The target was the UPF0235 protein CUJ86_05540 from Methanofollis.

Target sequence: MTVFTDAISGSDDHAVIALDVSAGAKKERFPAGYNEWRKAIVCHVSAPAVGGKANRAIIACVADALGVRTSAVSILSGATSTQKRVEVRGISRDSVAQILKNLLS

Starting nanobody, numbered sequentially along the chain: EVQLVESGGGLVKPGGSLRLSCAASGFKIIFAIMAWFRQAPGKEREFVSKIAFLAPTEYADSVKGRFTISRDNAKNSLYLQMNSLRAEDTAVYYCARRKYSEGGTEYIWGQGTLVTVSS

The predicted pose of the binder on its target:
């Protein structure tokens, strides 16, 4: 159905989202597109993609877009990389996919 | 096609109550960030309340304790219960669904329903 769902994995009680972080953006934004080559959803941050400020901004943007608490969102891997994996607890993979579909449609 | 249709507006005396409804179609309301906004004559559209998947509901300070946002997922409908209404609440009330775009955060808007609070 939608190609961006290849970036989303998980189970009935959590989701994992593959992110391609674009640094130097004027506005921070998620979702900001889909990178088919990397199978990752684009996220825009203003700070460098490596570092605590960027990771906190990503957690906040993801939580806001999905309508969940920031405490439910954490960086699973890639904390020092532009290619990150983010875990979202307390929500199913399929629900995350539906929410992102609505945001992009 | 995504559509939002508000209803329930009308004329009410100060201190009274109204319940606004918003029937949504083209998407499942539970999977969207939904909001109410209002616009008084000559003023900019302003935030009233929002409801999300799991995050706590939010309210503008001016309506806290008087207004309650809710949804009925089975009826795919959003509601705003408005109590202790004041003249300052007079406005067109809009149902909105959050949408992200190239230019940032946008909303899909309903047509609005007029609420007049007057003696």
């Amino acid at each position: 159905m939608t190609v961006f769902t290849d970036a989303i994995s998980g189970s009935d009680d959590h989701a994992v989202i593959a992110l391609d972080v674009s640094a130097g953006a004027k506005k921070e934004r998620f979702p900001a597109g889909y990178n088919e080559w990397r199978k990752a959803i684009v996220c825009h941050v203003s700070a460098p993609a490596v570092g605590g400020k960027a990771n906190r901004a990503i957690i906040a943007c993801v939580a806001d877009a999905l309508g969940v608490r920031t405490s439910a969102v954490s960086i699973l891997s890639g904390a020092t990389s532009t290619q990150k994996r983010v875990e979202v607890r307390g929500i199913s993979r399929d629900s995350v996919a539906q929410i992102l579909k609505n945001l992009l449609s | 096609e995504v559509q939002l249709v508000e209803s329930g507006g009308g004329l009410v005396k100060p201190g009274g109550s109204l319940r606004l409804s918003c029937a949504a179609s083209g998407f499942k309301i539970i999977f969207a960030i939904m909001a109410w906004f209002r616009q008084a004559p000559g003023k900019e559209r302003e935030f009233v309340s929002k409801i999300a998947f799991l995050a706590p509901t939010e309210y503008a300070d001016s309506v806290k304790g008087r207004f309650t946002i809710s949804r009925d997922n089975a009826k795919n409908s959003l509601y705003l219960q408005m109590n202790s209404l004041r003249a300052e609440d007079t406005a067109v009330y809009y149902c909105a669904r959050r949408k992200y775009s190239e230019g940032g955060t946008e909303y899909i808007w309903g047509q609005g329903t007029l609420v007049t609070v007057s003696s």

Every structure and outcome here reflects how a predictive model saw the interface, and none was measured at the bench.

## Position 27 in CDR1

The first design changed the binder's phenylalanine 27 to serine, and computed binding went down sharply. Phe27 had only grazed the target's Asn102, yet with serine the binder could not be placed reliably. So faint a contact hardly explained the loss; perhaps the ring supported the shape of CDR1.

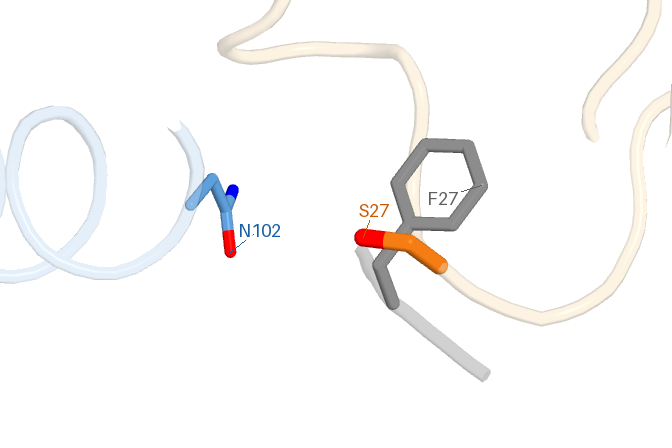
Phenylalanine 27 (gray) to serine (orange), with the target's Asn102 in blue. Only one of the repeated predictions is pictured each time, with dashes for its possible hydrogen bonds; only those that persist from model to model count as bonds in the text.

## Position 31 in CDR1

With phenylalanine 31 to leucine, computed binding went up, making this design the template, the base for further mutations. Both residues rested against Ser95, Gln98 and Ile99 on a target helix and made a backbone hydrogen bond to its Asn102. The smaller hydrophobic side chain may simply have fitted better. Elsewhere, binder Arg98 gained packing against target Leu103, while binder Tyr100 let go of target Asp64 and Ala65.

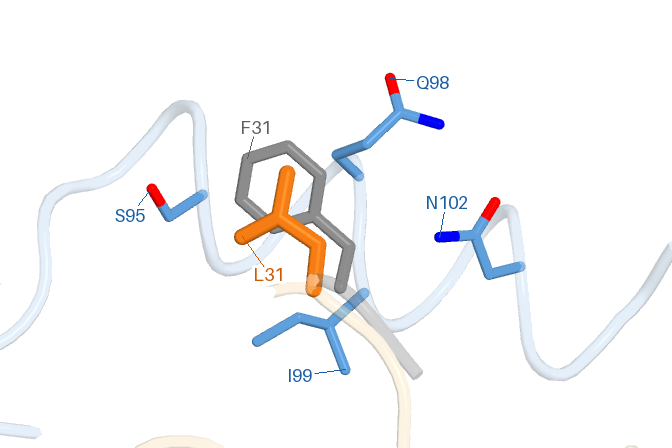
Phenylalanine 31 to leucine, beside target Ser95, Gln98, Ile99 and Asn102.

## Position 101 in CDR3

Changing serine 101 to proline sent computed binding far down. The serine's backbone had hydrogen-bonded to target Arg29, and the proline variant had no trustworthy placement. Proline restricts the backbone and lacks an amide hydrogen, either of which could have upset this loop.

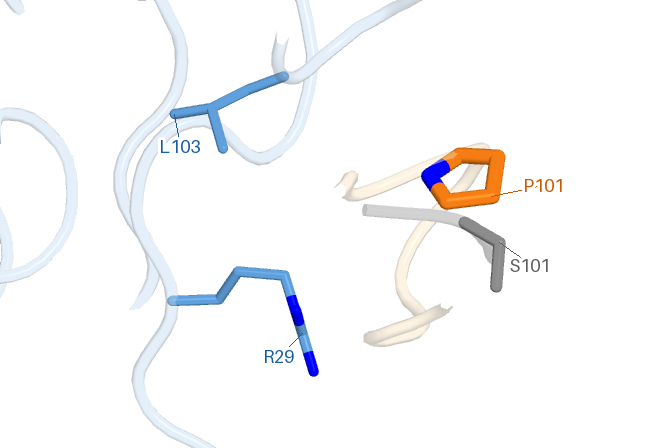
Serine 101 to proline, with target Arg29 and Leu103.

## Back to position 31

Next came leucine 31 to tyrosine, and computed binding went down. Tyrosine kept leucine's contacts with the target helix. However, binder Phe53 lost its backbone hydrogen bond to target Gly67, while binder Tyr100 picked up target Ala32. Since both aromatic residues trailed leucine, this site probably preferred less bulk.

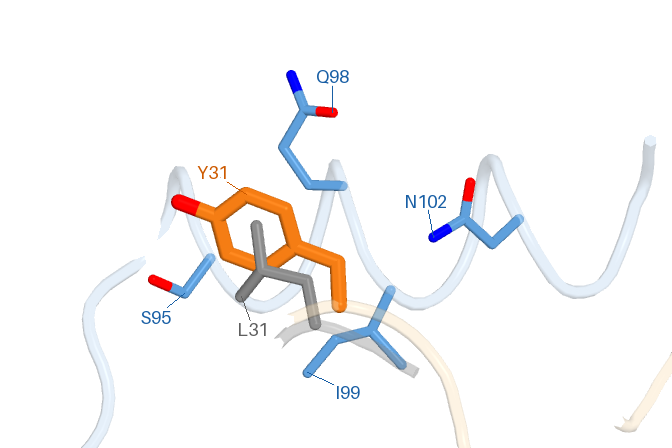
Leucine 31 to tyrosine, beside target Ser95, Gln98, Ile99 and Asn102.

## Position 33 in CDR1

Isoleucine 33 to valine left computed binding about level, so the template kept isoleucine. It had brushed target Asp64, Ala65 and Gly67, whereas the shorter valine brushed only Asp64. Binder Arg98 gained a hydrogen bond to that aspartate's backbone, perhaps offsetting packing lost at target Val68 and Leu103.

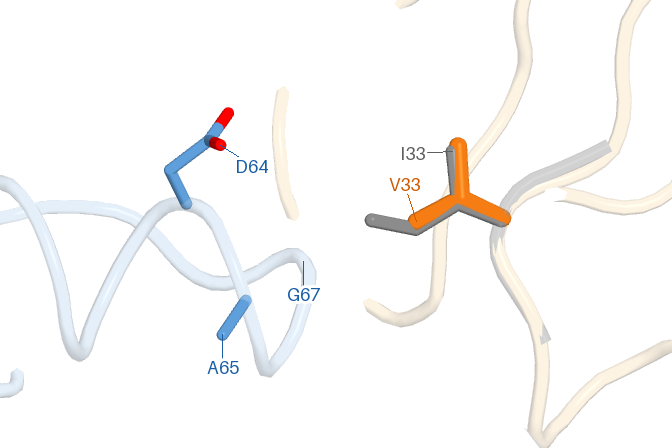
Isoleucine 33 to valine, near target Asp64, Ala65 and Gly67.

## Position 106 in CDR3

After the mutation of glutamate 106 to aspartate, computed binding went up, and Asp106 joined the template. Neither residue touched the target consistently, but binder Tyr100 gained a hydrogen bond to the backbone of target Phe30. Carrying the same charge on a shorter side chain may have helped indirectly, by adjusting CDR3.

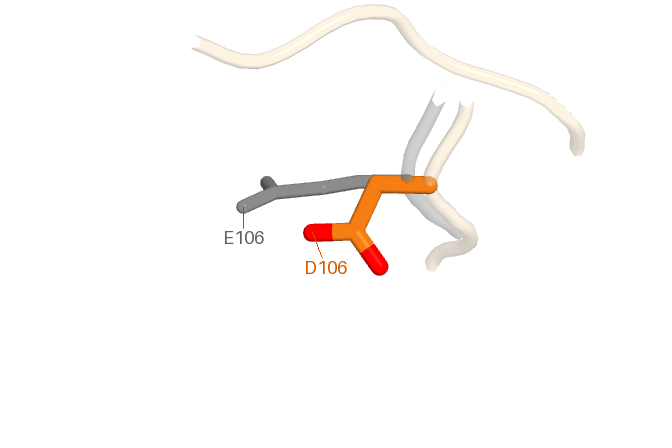
Glutamate 106 to aspartate, with no target residue close enough to draw.

## Back to position 33

Isoleucine 33 to threonine moved computed binding up and was carried forward. In the template, Ile33 had lain against target Gly67; threonine made no lasting contact. Binder Lys50 lost its salt bridge to target Asp64, while binder Arg98 gained a hydrogen bond to that residue's backbone. Valine had produced the same bond without benefit, so the bond alone was no explanation. Threonine's polarity possibly suited this spot.

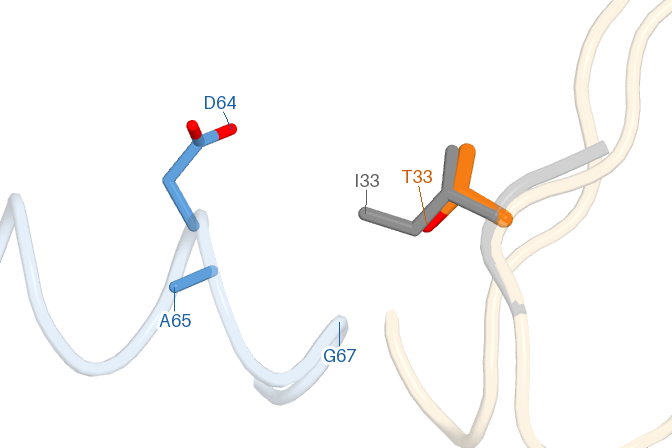
Isoleucine 33 to threonine, near target Asp64, Ala65 and Gly67.

## Position 98 in CDR3

With arginine 98 to glutamate, computed binding went down steeply. Arginine had held target Asp64 through a salt bridge and a hydrogen bond to its backbone, while leaning on target Leu103. Glutamate yielded no dependable arrangement of the complex, presumably because it removed that anchor and brought like charges together.

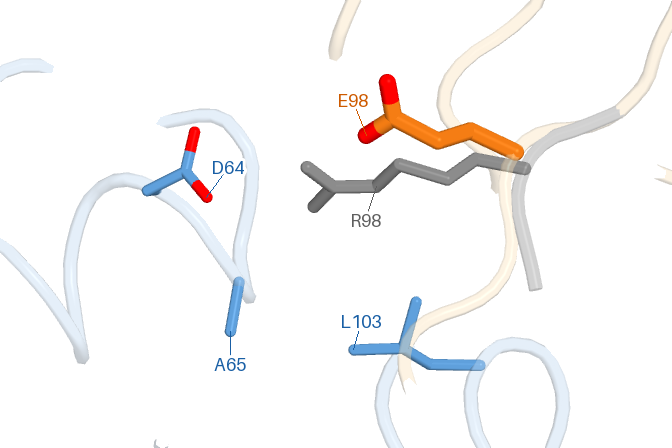
Arginine 98 to glutamate, overlaid on the template's pose, with target Asp64, Ala65 and Leu103.

## Position 97 in CDR3

One residue earlier, arginine 97 to proline drove computed binding a long way down. Arginine had packed against target Asn102 and hydrogen-bonded to the backbones of Asn102 and Ser105; proline kept no stable contact. The disturbance seemed to spread, as binder Leu31 lost target Ser95 and Asn102, and binder Arg98 lost target Leu103. Renewed contacts with target Asp64 and Val68 did not compensate.

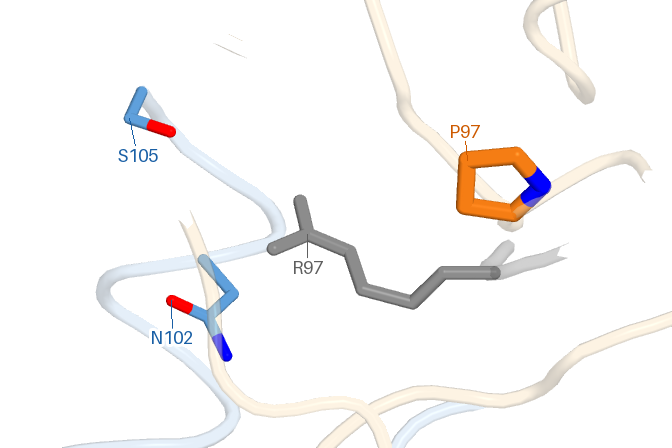
Arginine 97 to proline, with target Asn102 and Ser105.

## Back to position 101

For serine 101 to glutamine, computed binding went down. The backbone hydrogen bond to target Arg29 gave way to a glancing touch, and binder Gly103 lost its bond to target Lys27. Taken with proline, this suggested that the small serine let the loop approach Arg29 in a favorable shape.

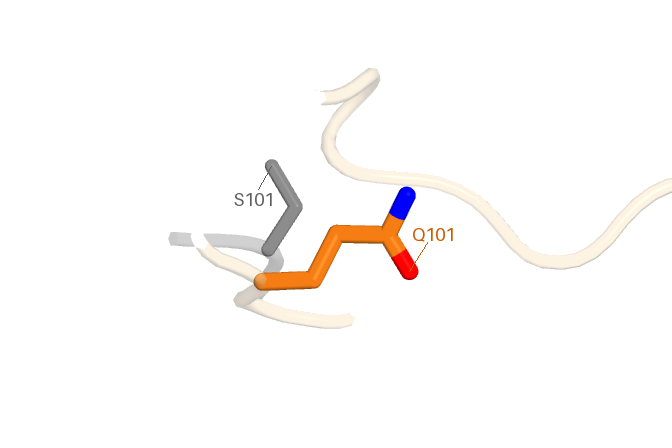
Serine 101 to glutamine, with no target residue near enough to show.

## Position 53 in CDR2

Mutating phenylalanine 53 to glycine took computed binding down heavily. The ring had nestled against target Ile91 and Ile99, while its backbone bonded to that of target Gly67. Glycine merely skimmed Gly67, and binder Ala52 lost its packing there too. Uncovering the hydrophobic isoleucines was a likely cost.

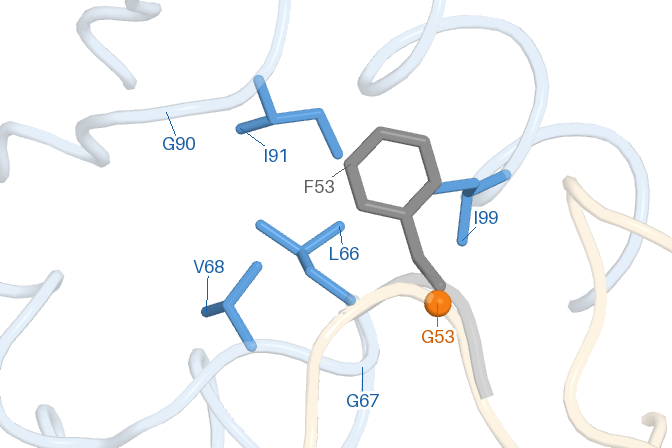
Phenylalanine 53 to glycine, with target residues including Gly67, Ile91 and Ile99.

## Back to position 98

Then came arginine 98 to valine, and computed binding went far down. No convincing complex emerged to replace arginine's hold on target Asp64 and Leu103. Because valine is neutral, repulsion could not explain both results here; the missing long, positive side chain was the likelier common cause.

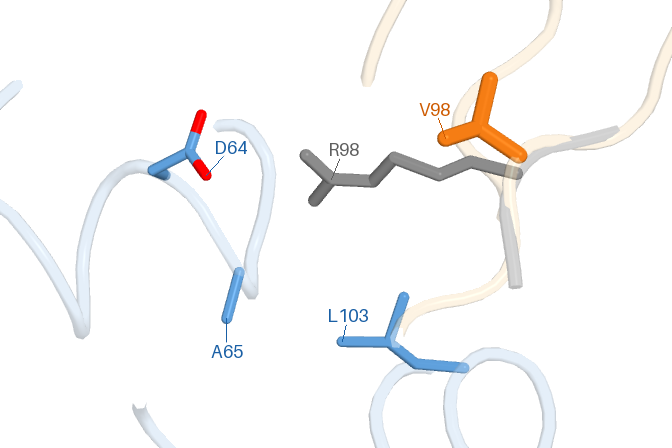
Arginine 98 to valine, overlaid on the template's pose, with target Asp64, Ala65 and Leu103.

## Position 103 in CDR3

Changing the binder's glycine 103 to serine made little difference to computed binding, and the template stood. Both residues bonded to target Lys27 through their backbone, an interaction that needs no particular side chain.

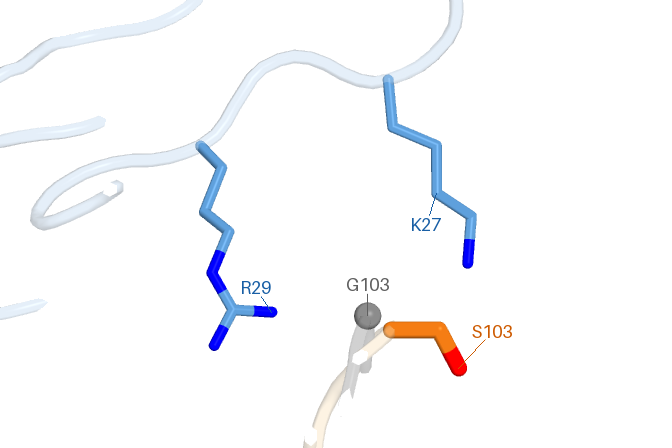
Glycine 103 to serine, near target Lys27 and Arg29.

## Position 103 again

With glycine 103 to leucine, computed binding held roughly steady, and glycine stayed. The backbone bond to target Lys27 survived even this larger residue, suggesting spare room but little for a side chain to gain.

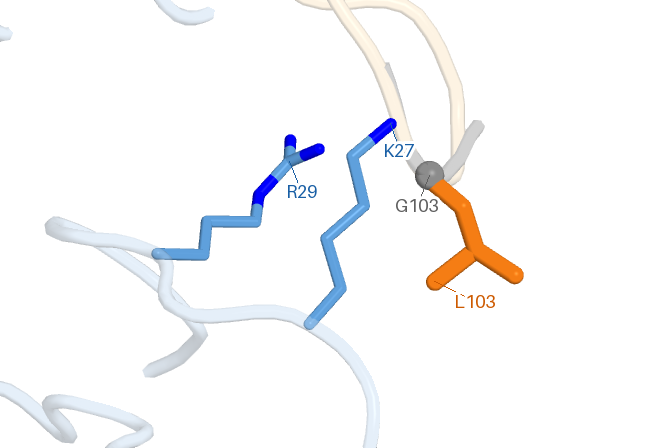
Glycine 103 to leucine, near target Lys27 and Arg29.

## Position 55 in CDR2

Alanine 55 to glycine brought computed binding down by a wide margin. Alanine had sat against target Gly67 and Val68, bonding backbone to backbone with Gly67; glycine maintained none of this. Binder Phe53 also lost its bond to Gly67, and binder Pro56 left target Arg69. The methyl group probably both filled space and restrained the loop.

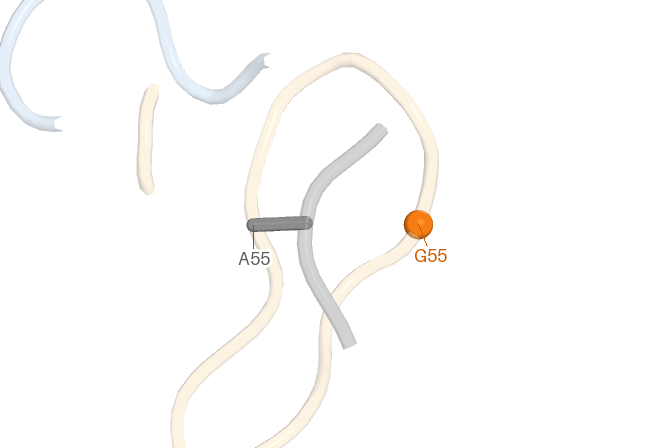
Alanine 55 to glycine, with the template binder overlaid on the new pose and no target residue close enough to draw.

## Position 104 in CDR3

When the mutation was glycine 104 to aspartate, computed binding went down markedly. Glycine had lightly touched target Arg29, and aspartate found no steady partner. Farther away, binder Leu31 and Phe53 lost their backbone hydrogen bonds, although contacts with target Asp64 and Val68 returned. The loop may have needed a turn that glycine makes easily.

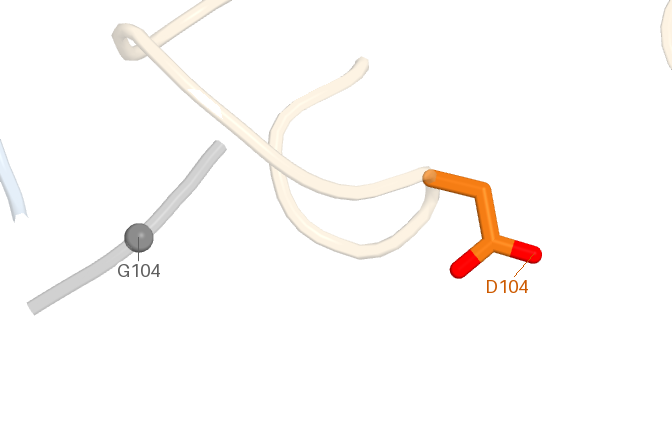
Glycine 104 to aspartate, with the template binder overlaid on the new pose and no target residue near enough to show.

## Position 99 in CDR3

Lysine 99 to phenylalanine pushed computed binding far down. Lysine had only skirted target Asn102, Leu103 and Ser105, whereas the ring settled onto Leu103. Meanwhile, binder Arg98 lost that same leucine, binder Tyr100 lost its packing against target Phe30, and binder Phe53 lost its bond to target Gly67. The new contact apparently came at the expense of established ones.

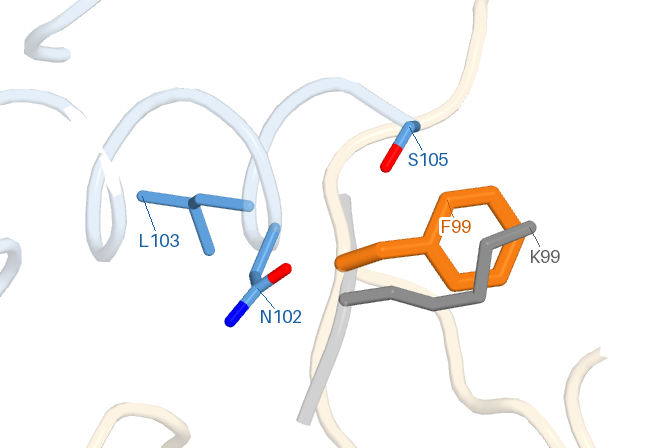
Lysine 99 to phenylalanine, with target Asn102, Leu103 and Ser105.

## Position 54 in CDR2

With leucine 54 to aspartate, computed binding went up, and the mutation was kept. Both residues bonded backbone to backbone with target Gly67, and elsewhere binder Gly103 lost its bond to target Lys27, so the contacts did not explain the gain. A negative charge may have suited the neighborhood of target Arg69, although no salt bridge appeared.

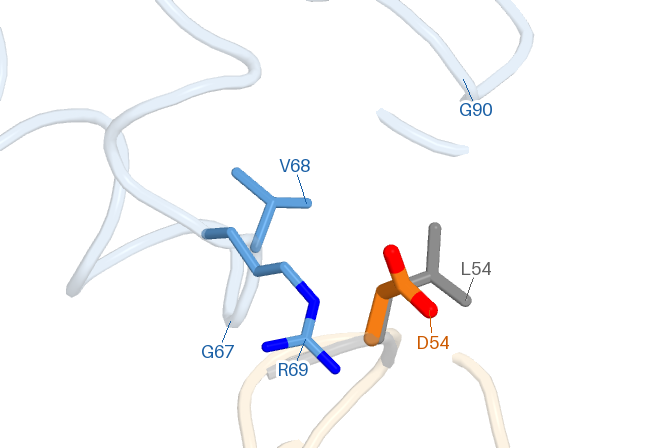
Leucine 54 to aspartate, with target Gly67, Val68, Arg69 and Gly90.

## What the predictions favored

The best design combined phenylalanine 31 to leucine, isoleucine 33 to threonine, leucine 54 to aspartate and glutamate 106 to aspartate. Its computed binding stood far above the start's, and its interface was predicted with confidence.

Final sequence: EVQLVESGGGLVKPGGSLRLSCAASGFKIILATMAWFRQAPGKEREFVSKIAFDAPTEYADSVKGRFTISRDNAKNSLYLQMNSLRAEDTAVYYCARRKYSEGGTDYIWGQGTLVTVSS

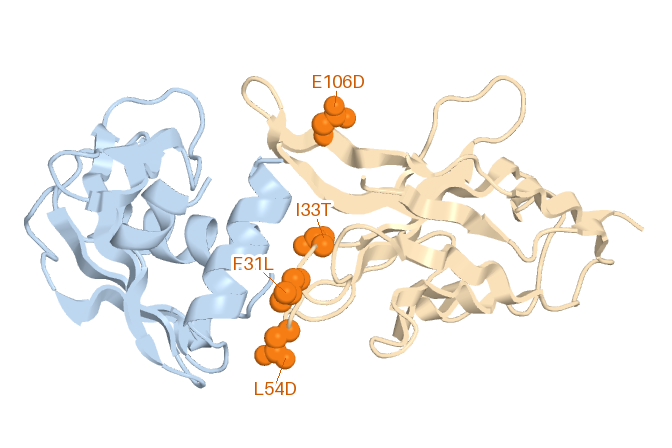
The final complex, with the target pale blue, the binder pale orange and the mutated side chains as orange spheres.

The predictions favored a binder that used all three CDRs. In CDR1, leucine at 31 suited the target helix around Ile99 better than an aromatic ring did. In CDR2, the large hydrophobic Phe53 covered target Ile91 and Ile99, the small Ala55 fitted against target Gly67 and Val68, and the backbone from 53 to 55 bonded to Gly67. In CDR3, the long, positive Arg97 and Arg98 reached target Asn102 and Asp64, respectively, and the small Ser101 met target Arg29. The binder's aromatic Tyr100, never varied, lay against target Arg29, Phe30, Pro31 and Leu103.

Around that core, the predictions preferred threonine at binder position 33 and aspartate at 54 and 106, and tolerated serine or leucine at 103. They argued against proline at 97 or 101, a bulky ring at 99, replacing Arg98, stripping the side chains at 53 or 55, and assuming that binder residues with little target contact, such as Phe27 and Gly104, were free to change.